# Nanobody variants against a phage terminase small subunit

This site on the phage terminase small subunit from Bacillales poses a problem of mixed chemistry. Aliphatic and aromatic side chains lie among lysines, arginines and acidic residues, across both helices and loops, so a binder has to cover nonpolar surface while accommodating the charges around it.

A nanobody (VHH) was varied against this site, and each mutant was compared with the current lead, the best design up to that point. Every gain, loss or lack of effect given here is a computed estimate, as is every structure; nothing was measured.

Target sequence: MTEPLRIDVGIDKIRDSLMSRIDNTDPVEVEKVGRYLKHIEMYRRMERTVKKEGVSVETKNGKQEFIKSHPLLREMNSVNASLLSIEKSFNFIDNEEENSAEDLL

Starting nanobody: QWQLVESGGGLVQAGGSLRLSCTASGFTFSRRNMGWYRQTAGNEREWVAFIFNNGNTDYADSVKGRFTISRDNAKNTVYLQMNSLKPEDTAVYYCATHFLSPHILDSWGQGTPVTVSS

Predicted starting complex, target first:
Amino acid sequence: MTEPLRIDVGIDKIRDSLMSRIDNTDPVEVEKVGRYLKHIEMYRRMERTVKKEGVSVETKNGKQEFIKSHPLLREMNSVNASLLSIEKSFNFIDNEEENSAEDLL
Amino acid sequence: QWQLVESGGGLVQAGGSLRLSCTASGFTFSRRNMGWYRQTAGNEREWVAFIFNNGNTDYADSVKGRFTISRDNAKNTVYLQMNSLKPEDTAVYYCATHFLSPHILDSWGQGTPVTVSS
């Protein structure tokens, strides 16, 4: 269910949505939006590289050849974890508990 | 405890139209971003359309001008109006909910199949 999706939703539209939901006079919240957007841009660059090179790559170790996962797959997981962490850190000005009870547990 | 139920799929001739619906069981639907995705046999899911909680939308290039995503927050429902359908639009269509990022899915439905005959 948490599989990465390749999507091209405009960065400007993501920014506008977040800026409308935070106290945009609070520089800490504004900084979080900026960091969030940079992580999305980094994720998209990594995704393009993996698409070009494939999810499995051949490597050599001496006389042996191996097929292993593309090294950026681990980094993409790390970036997704950072995105989730930043999402949870926002102090939105609208009422917060839009989620089902499972999101709170 | 989100539940997402897609409906409205079926068989249609090329050039035709379908309207998909996705009804959510959730208290705070109006604050969720929603997306439509599709998957053909043997391929990865691909993004089709996204709608933000404020009503702003975005689309994959392959469907721009033909598909329209919309939402009715009073009915906890997101729609995908599909016009000028082509055989390559044949897929199982899924709706999904997102908290903020389109790259992070919270949940998605079981899917509704769409077949476009040539």

Residues are numbered sequentially along each chain, without an antibody numbering scheme. All changes were made in the binder.

## 1. F52L

Predicted affinity was lower with F52L. In CDR2, Phe52 had rested against target Val9, Lys13, Ile14 and Ser17, whereas the leucine mutant could not be placed reliably. The broad ring probably covered this patch in a way that a smaller, branched side chain could not.

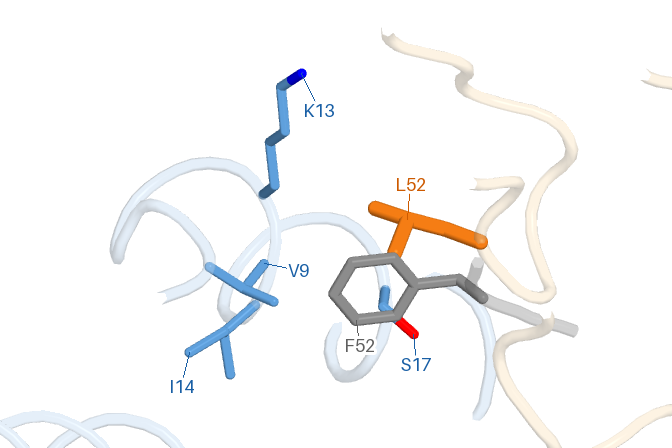
F52L, with the old side chain in gray, the new one in orange, and target Val9, Lys13, Ile14 and Ser17 in blue. These views use one predicted model apiece and draw its polar contacts as dashes; the description keeps to bonds found in a majority of the models.

## 2. F99R

F99R left predicted affinity about the same and was not adopted. In CDR3, Phe99 had lain against target Phe92, while the arginine only grazed target Arg21 and Glu87. The aromatic pairing appeared to be dispensable.

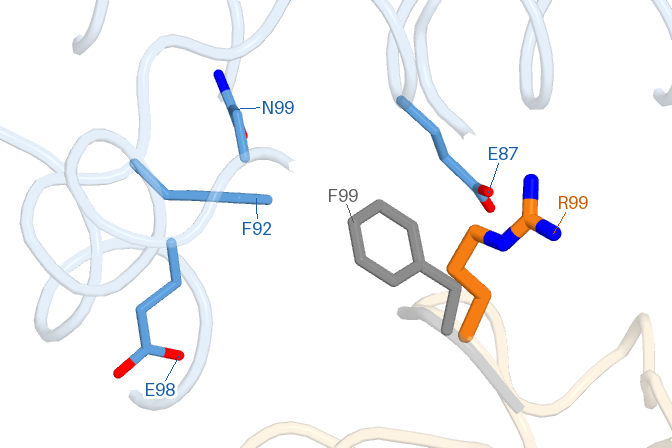
F99R beside target Glu87, Phe92, Glu98 and Asn99.

## 3. D58Y

The calculation disfavored D58Y. Binder Asp58 had contacted target Val9, hydrogen-bonded to the backbone of target Gly10 and formed a salt bridge with target Lys13. With tyrosine, no dependable binding geometry emerged, plausibly because a bulky neutral ring could not reproduce the short carboxylate's polar contacts.

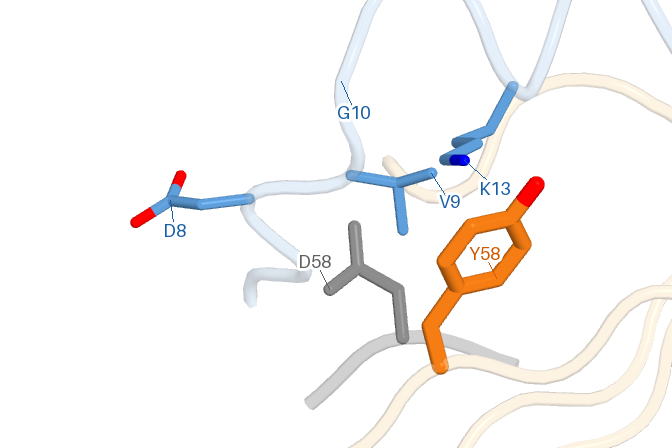
D58Y near target Asp8, Val9, Gly10 and Lys13.

## 4. N53D, H103L and L105V

Together, N53D, H103L and L105V were predicted to be neutral, and the current lead stood. Binder position 53 still skimmed target Ser17 and Arg21. His103 had contacted target Ile7, Tyr43 and Arg44, but leucine reached only Tyr43. Target Leu5 lost its contact with binder Tyr37 and its faint one with position 105. The contacts did not explain why these losses cost so little.

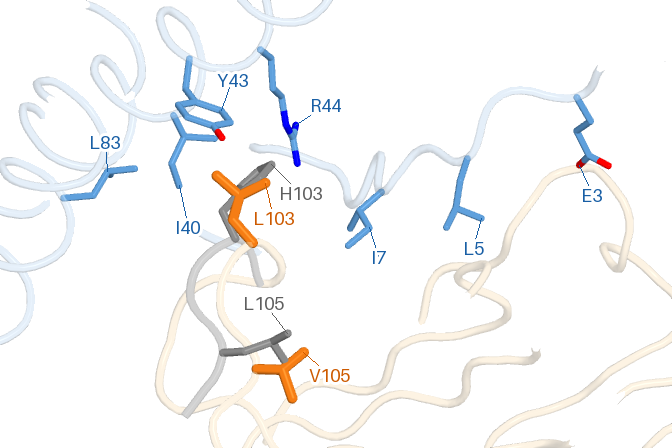
H103L and L105V with target residues including Leu5, Ile7, Tyr43 and Arg44.

## 5. R32Y, D58F and H103L

The combination of R32Y, D58F and H103L was predicted to impair binding, and it gave no trustworthy pose. Binder Arg32 had lacked a steady partner, but Asp58 and His103 had both hydrogen-bonded to the target. The result echoed the earlier aromatic change at position 58, although blame could not be assigned to one change.

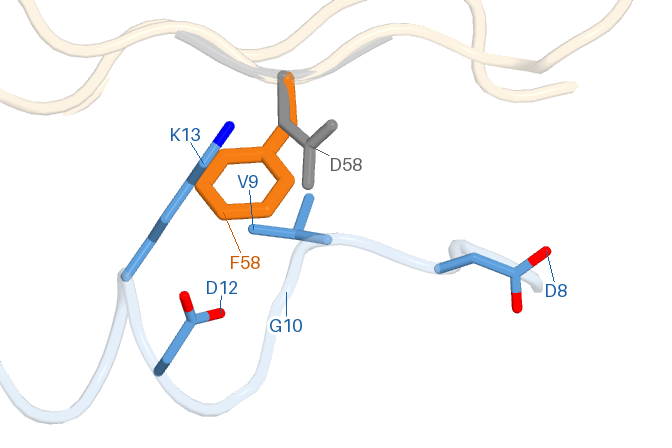
D58F, overlaid on the earlier design's pose, near target Val9, Gly10 and Lys13.

## 6. T28L

T28L made no appreciable difference to predicted affinity and was set aside. Leucine preserved this CDR1 position's contact with target Glu98 but, lacking a hydroxyl, lost the hydrogen bond to the backbone of target Asn99. Binder Arg31 gained hydrogen bonds to target Asp94 and Asn95, while binder Glu44 approached the like-charged target Glu3. These effects may have cancelled.

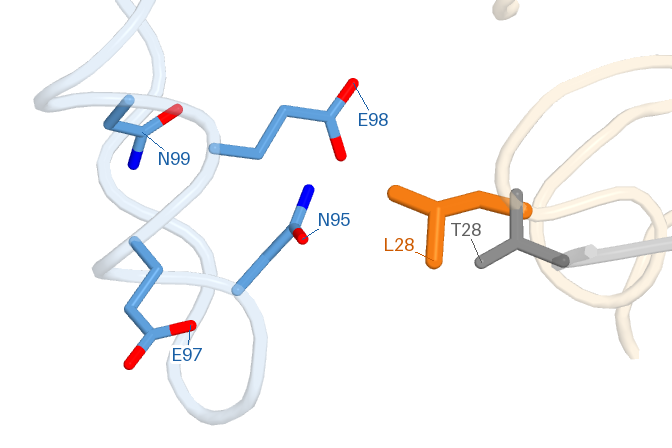
T28L beside target Asn95, Glu97, Glu98 and Asn99.

## 7. T57S

T57S brought a predicted gain, and the mutant became the current lead. Both residues hydrogen-bonded to target Lys13 through their own backbone, so the contacts did not reveal why removing a methyl group helped.

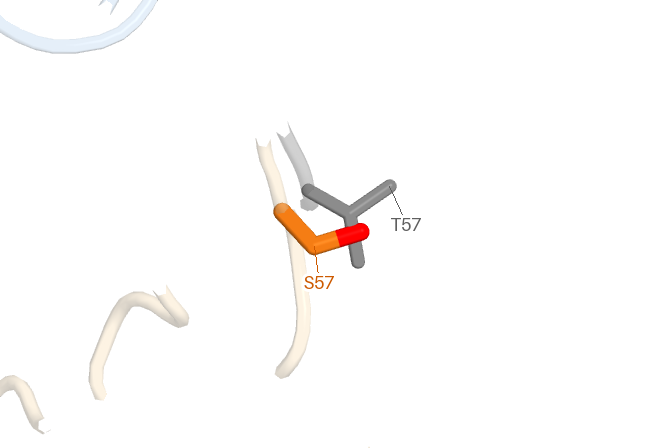
T57S, with no target residue near enough to be drawn.

## 8. F52L, F99Y and L100K

Predicted affinity was much lower with F52L, F99Y and L100K, and the complex could not be modelled with confidence. Binder Phe99 had touched target Glu87 and Phe92, and Leu100 had sat among target Leu18, Glu87, Phe90 and Phe92. A charge in that largely nonpolar pocket may have added to the penalty already seen for F52L.

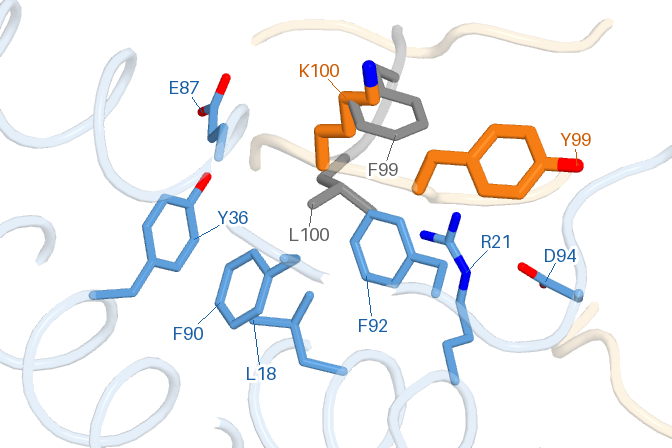
L100K and F99Y with target residues including Leu18, Glu87, Phe90 and Phe92.

## 9. F99R

Made again with Ser57 in place, F99R was favored by the calculation and carried forward. Phenylalanine had contacted target Glu87 and Phe92; arginine kept only Glu87, and binder Glu44 came against target Glu3. A positive side chain may suit this acidic neighborhood, but its neutral showing in mutant 2 suggested that the benefit depended on context.

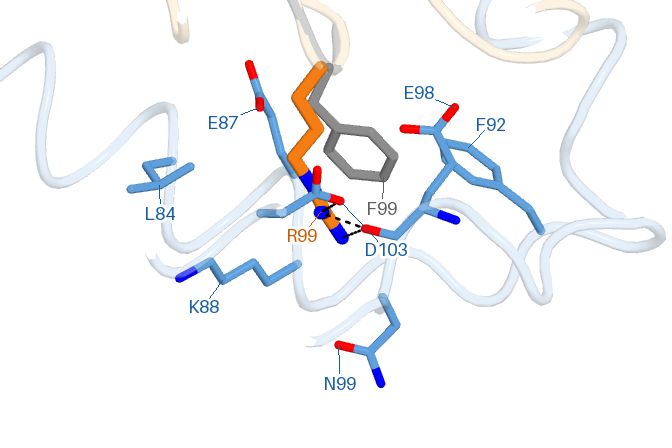
F99R with target residues including Glu87, Lys88, Phe92 and Asp103.

## 10. R32Y

The calculation was indifferent to R32Y, which was not kept. In the current lead, binder Arg32 formed a salt bridge with target Asp103. Tyrosine found no lasting partner, and binder Arg99 also left target Glu87. Neither contact seemed essential.

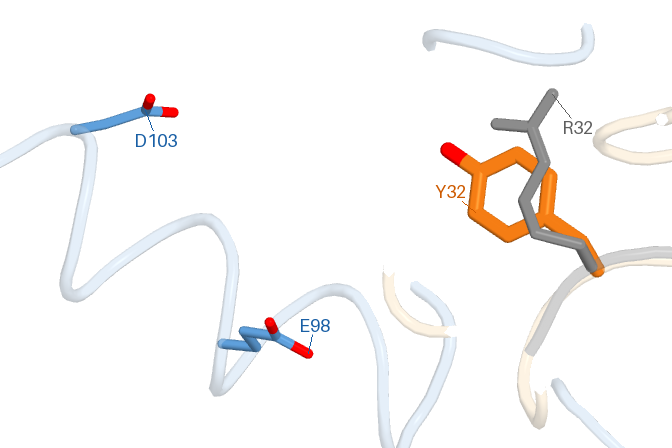
R32Y near target Glu98 and Asp103.

## 11. S57R

S57R caused a large predicted loss. The backbone hydrogen bond to target Lys13 gave way to a glancing contact, and binder Arg99 came off target Glu87. Since serine had also outranked threonine, this position probably preferred a small residue, and a positive charge near that lysine may have added repulsion.

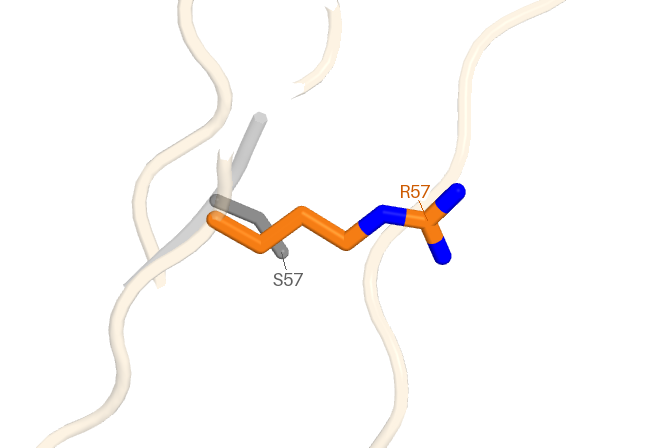
S57R, with no target residue within drawing distance.

## 12. G26N, R32N and R99G

The mutant carrying G26N, R32N and R99G had lower predicted affinity. Binder position 26 made no stable contact in either form, Asn32 lost the salt bridge to target Asp103, and Gly99 no longer reached target Glu87. Binder Glu44 and His103 also parted from target Glu3 and Ile7, respectively. Because Arg32 had been replaceable, R99G was a plausible cause, though it was not isolated.

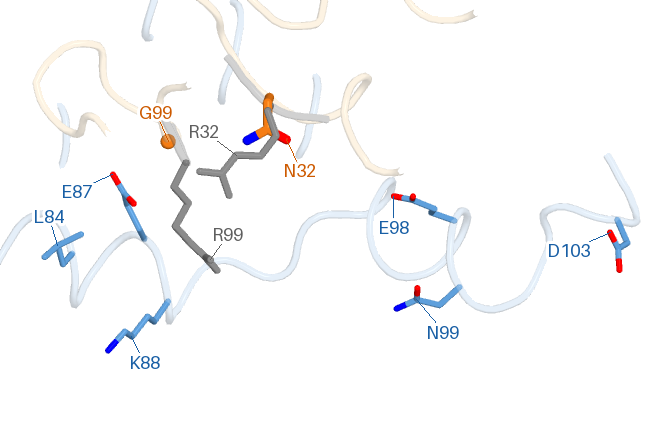
R99G and R32N with target residues including Glu87, Lys88 and Asp103.

## 13. H103L

On its own, H103L was predicted to impair binding. Leucine stayed against target Tyr43 but gave up target Ile7 and the hydrogen bond to target Arg44, and the backbone of binder Ser101 lost its bond to target Glu87. Histidine's ability to both pack and hydrogen-bond probably mattered. In mutant 4, the accompanying changes or the different background may have masked the cost.

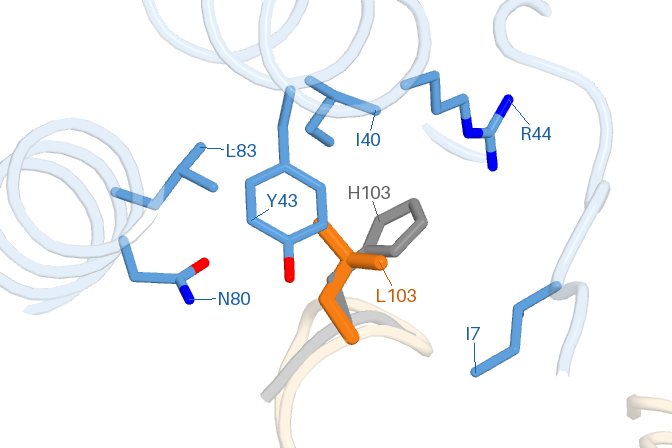
H103L with target residues including Ile7, Tyr43 and Arg44.

## 14. S101F and H103L

Pairing S101F with H103L was strongly disfavored by the calculation. The backbone of binder Ser101 had bonded to target Tyr36 and Glu87; Phe101 kept only the Tyr36 bond and lay against target Ile7, Val9 and Ile14. The binder shifted: its Pro102 left target Ile7 and Val9, and its Leu103 sat against target Asn80 and Leu83. The new ring apparently gained contacts by displacing existing ones.

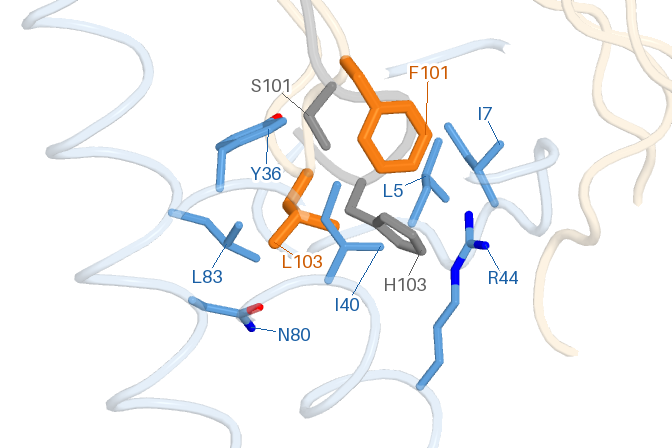
S101F and H103L with target residues including Ile7, Tyr36, Asn80 and Leu83.

## 15. R31Y and N56D

Predicted affinity was higher with R31Y and N56D, and both entered the current lead. Tyr31 preserved arginine's hydrogen bond to the backbone of target Asp94 and added packing along target Asn95, Glu96 and Glu97. Position 56, previously unengaged, now brushed target Lys13. The gain came although binder Asp58 lost its salt bridge to that lysine and binder Glu44 and Trp108 left target Glu3 and Leu5. Neither change was tested alone.

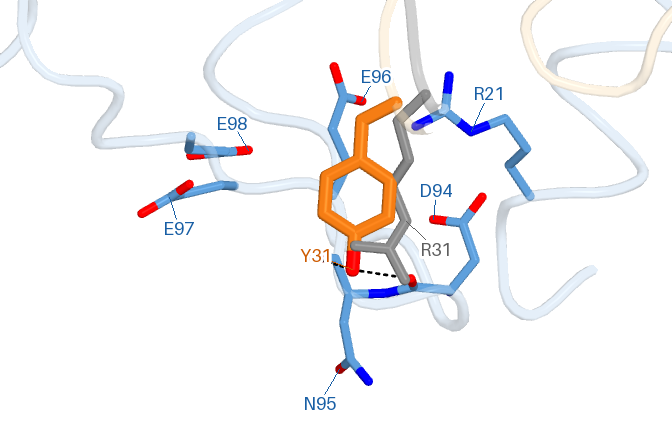
R31Y beside target Arg21 and the stretch from Asp94 to Glu98.

## 16. S101T

S101T was predicted to impair binding severely. Threonine kept the backbone bond to target Tyr36 and pressed against that residue, but the bond to target Glu87 disappeared, and binder His103 lost target Ile7 and Arg44. Elsewhere, binder Asn53 bonded to target Ser17, and binder Asp56 neared the like-charged target Asp16. Even one extra methyl group seemed enough to unsettle CDR3.

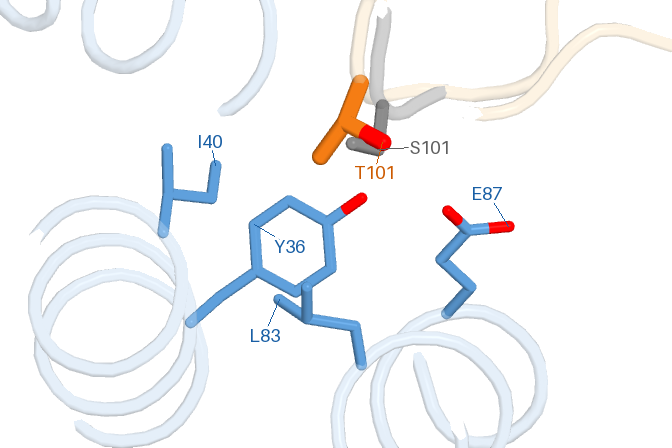
S101T among target Tyr36, Ile40, Leu83 and Glu87.

## 17. Y31T, F50R and P102E

A large predicted loss followed Y31T, F50R and P102E, with no credible placement of the binder. Tyr31 had lain along the target's acidic stretch, Phe50 against target Val9, and Pro102 against target Ile7, Val9 and Ile14. Putting charges on that nonpolar patch was a likely cause, but the changes were not separated.

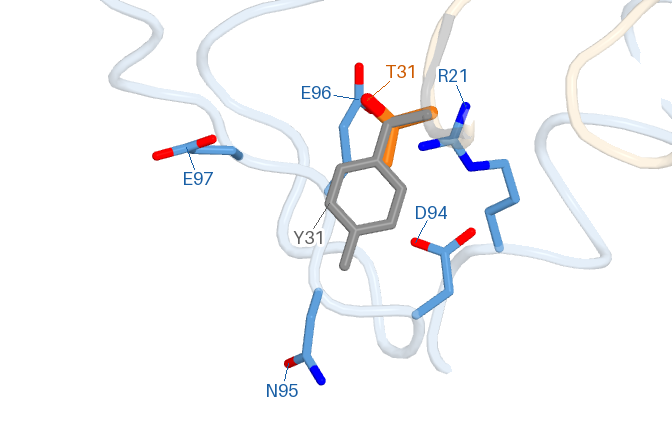
Y31T, overlaid on the earlier design's pose, near target Arg21 and Asp94 to Glu97.

## 18. Y31G and I104V

With Y31G and I104V, predicted affinity was far lower. Glycine exchanged the contacts from target Asp94 to Glu97 for a backbone hydrogen bond to target Arg21. Ile104 had reached target Asn80, Leu83 and Leu84, but valine reached only Leu84. Binder Arg99 also lost target Glu87 and Asp103, and binder His103 lost target Ile7. Either smaller residue could have loosened the interface.

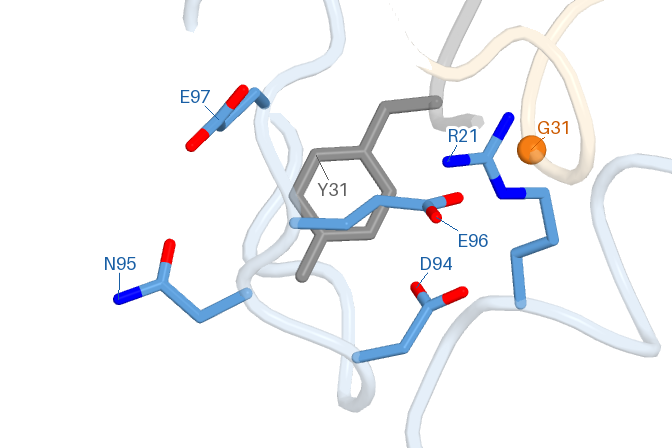
Y31G near target Arg21, Asp94, Asn95, Glu96 and Glu97.

## 19. T28K, Y31K and L100I

T28K, Y31K and L100I were together predicted to improve binding, and all were retained. Position 28 had no persistent contact before or after. Lys31 kept the bond to the backbone of target Asp94 without tyrosine's packing. Ile100 held leucine's contacts with target Leu18, Glu87, Phe90 and Phe92 and added target Tyr36. Better pocket filling or more positive charge near the acidic stretch could each have contributed.

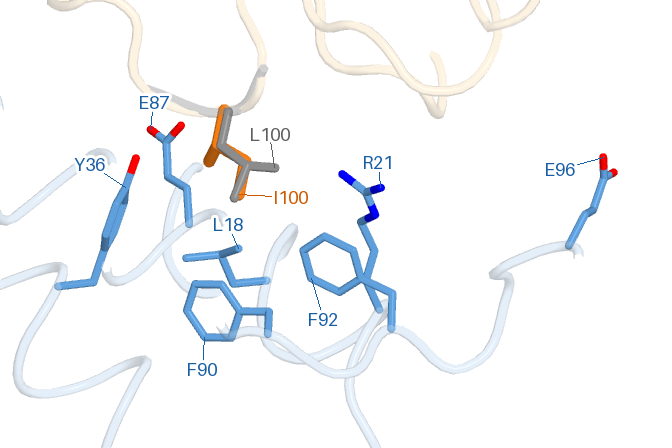
L100I with target residues including Leu18, Tyr36, Phe90 and Phe92.

## The final design and what the target wants

Mutant 19 was the best overall, carrying T28K, R31K, N56D, T57S, F99R and L100I relative to the start. Its predicted affinity was much higher than the starting design's, and its interface was modelled with moderate confidence.

Final nanobody: QWQLVESGGGLVQAGGSLRLSCTASGFKFSKRNMGWYRQTAGNEREWVAFIFNNGDSDYADSVKGRFTISRDNAKNTVYLQMNSLKPEDTAVYYCATHRISPHILDSWGQGTPVTVSS

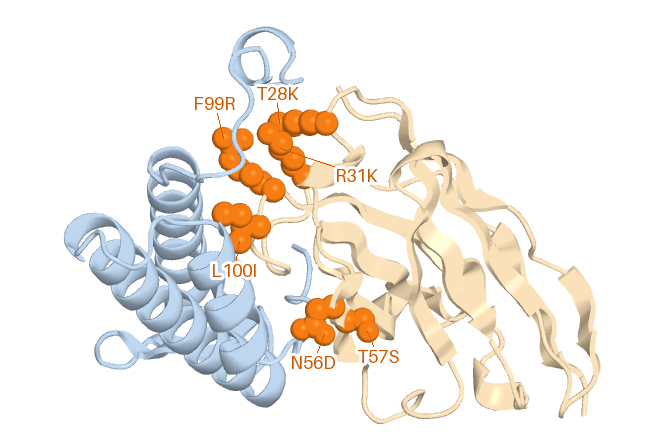
The final complex, with the target in pale blue, the binder in pale orange, and side chains that differ from the start as orange spheres.

The predictions favor a nonpolar core. Binder Trp47, Phe50, Phe52 and Pro102 covered the surface around target Ile7, Val9 and Ile14, with phenylalanine preferred to leucine at position 52. Binder Ile100 occupied the pocket lined by target Leu18, Phe90 and Phe92, and binder Ile104 met target Leu83 and Leu84.

Around that core, they favor small serines at binder positions 57 and 101, whose backbones make the hydrogen bonds, along with aspartate at 58 beside target Gly10 and Lys13, and histidine at 103 against target Arg44. Arginine at binder position 99 helped in the Ser57 background. CDR1 was more permissive: arginine, tyrosine and lysine at position 31 could all reach the backbone of target Asp94.

The predictions argue against larger side chains at binder positions 57 and 101 and against an aromatic ring at 58. On the weaker evidence of combined changes, they also disfavor charges at 50, 100 and 102, and shortened side chains at 31, 99 and 104.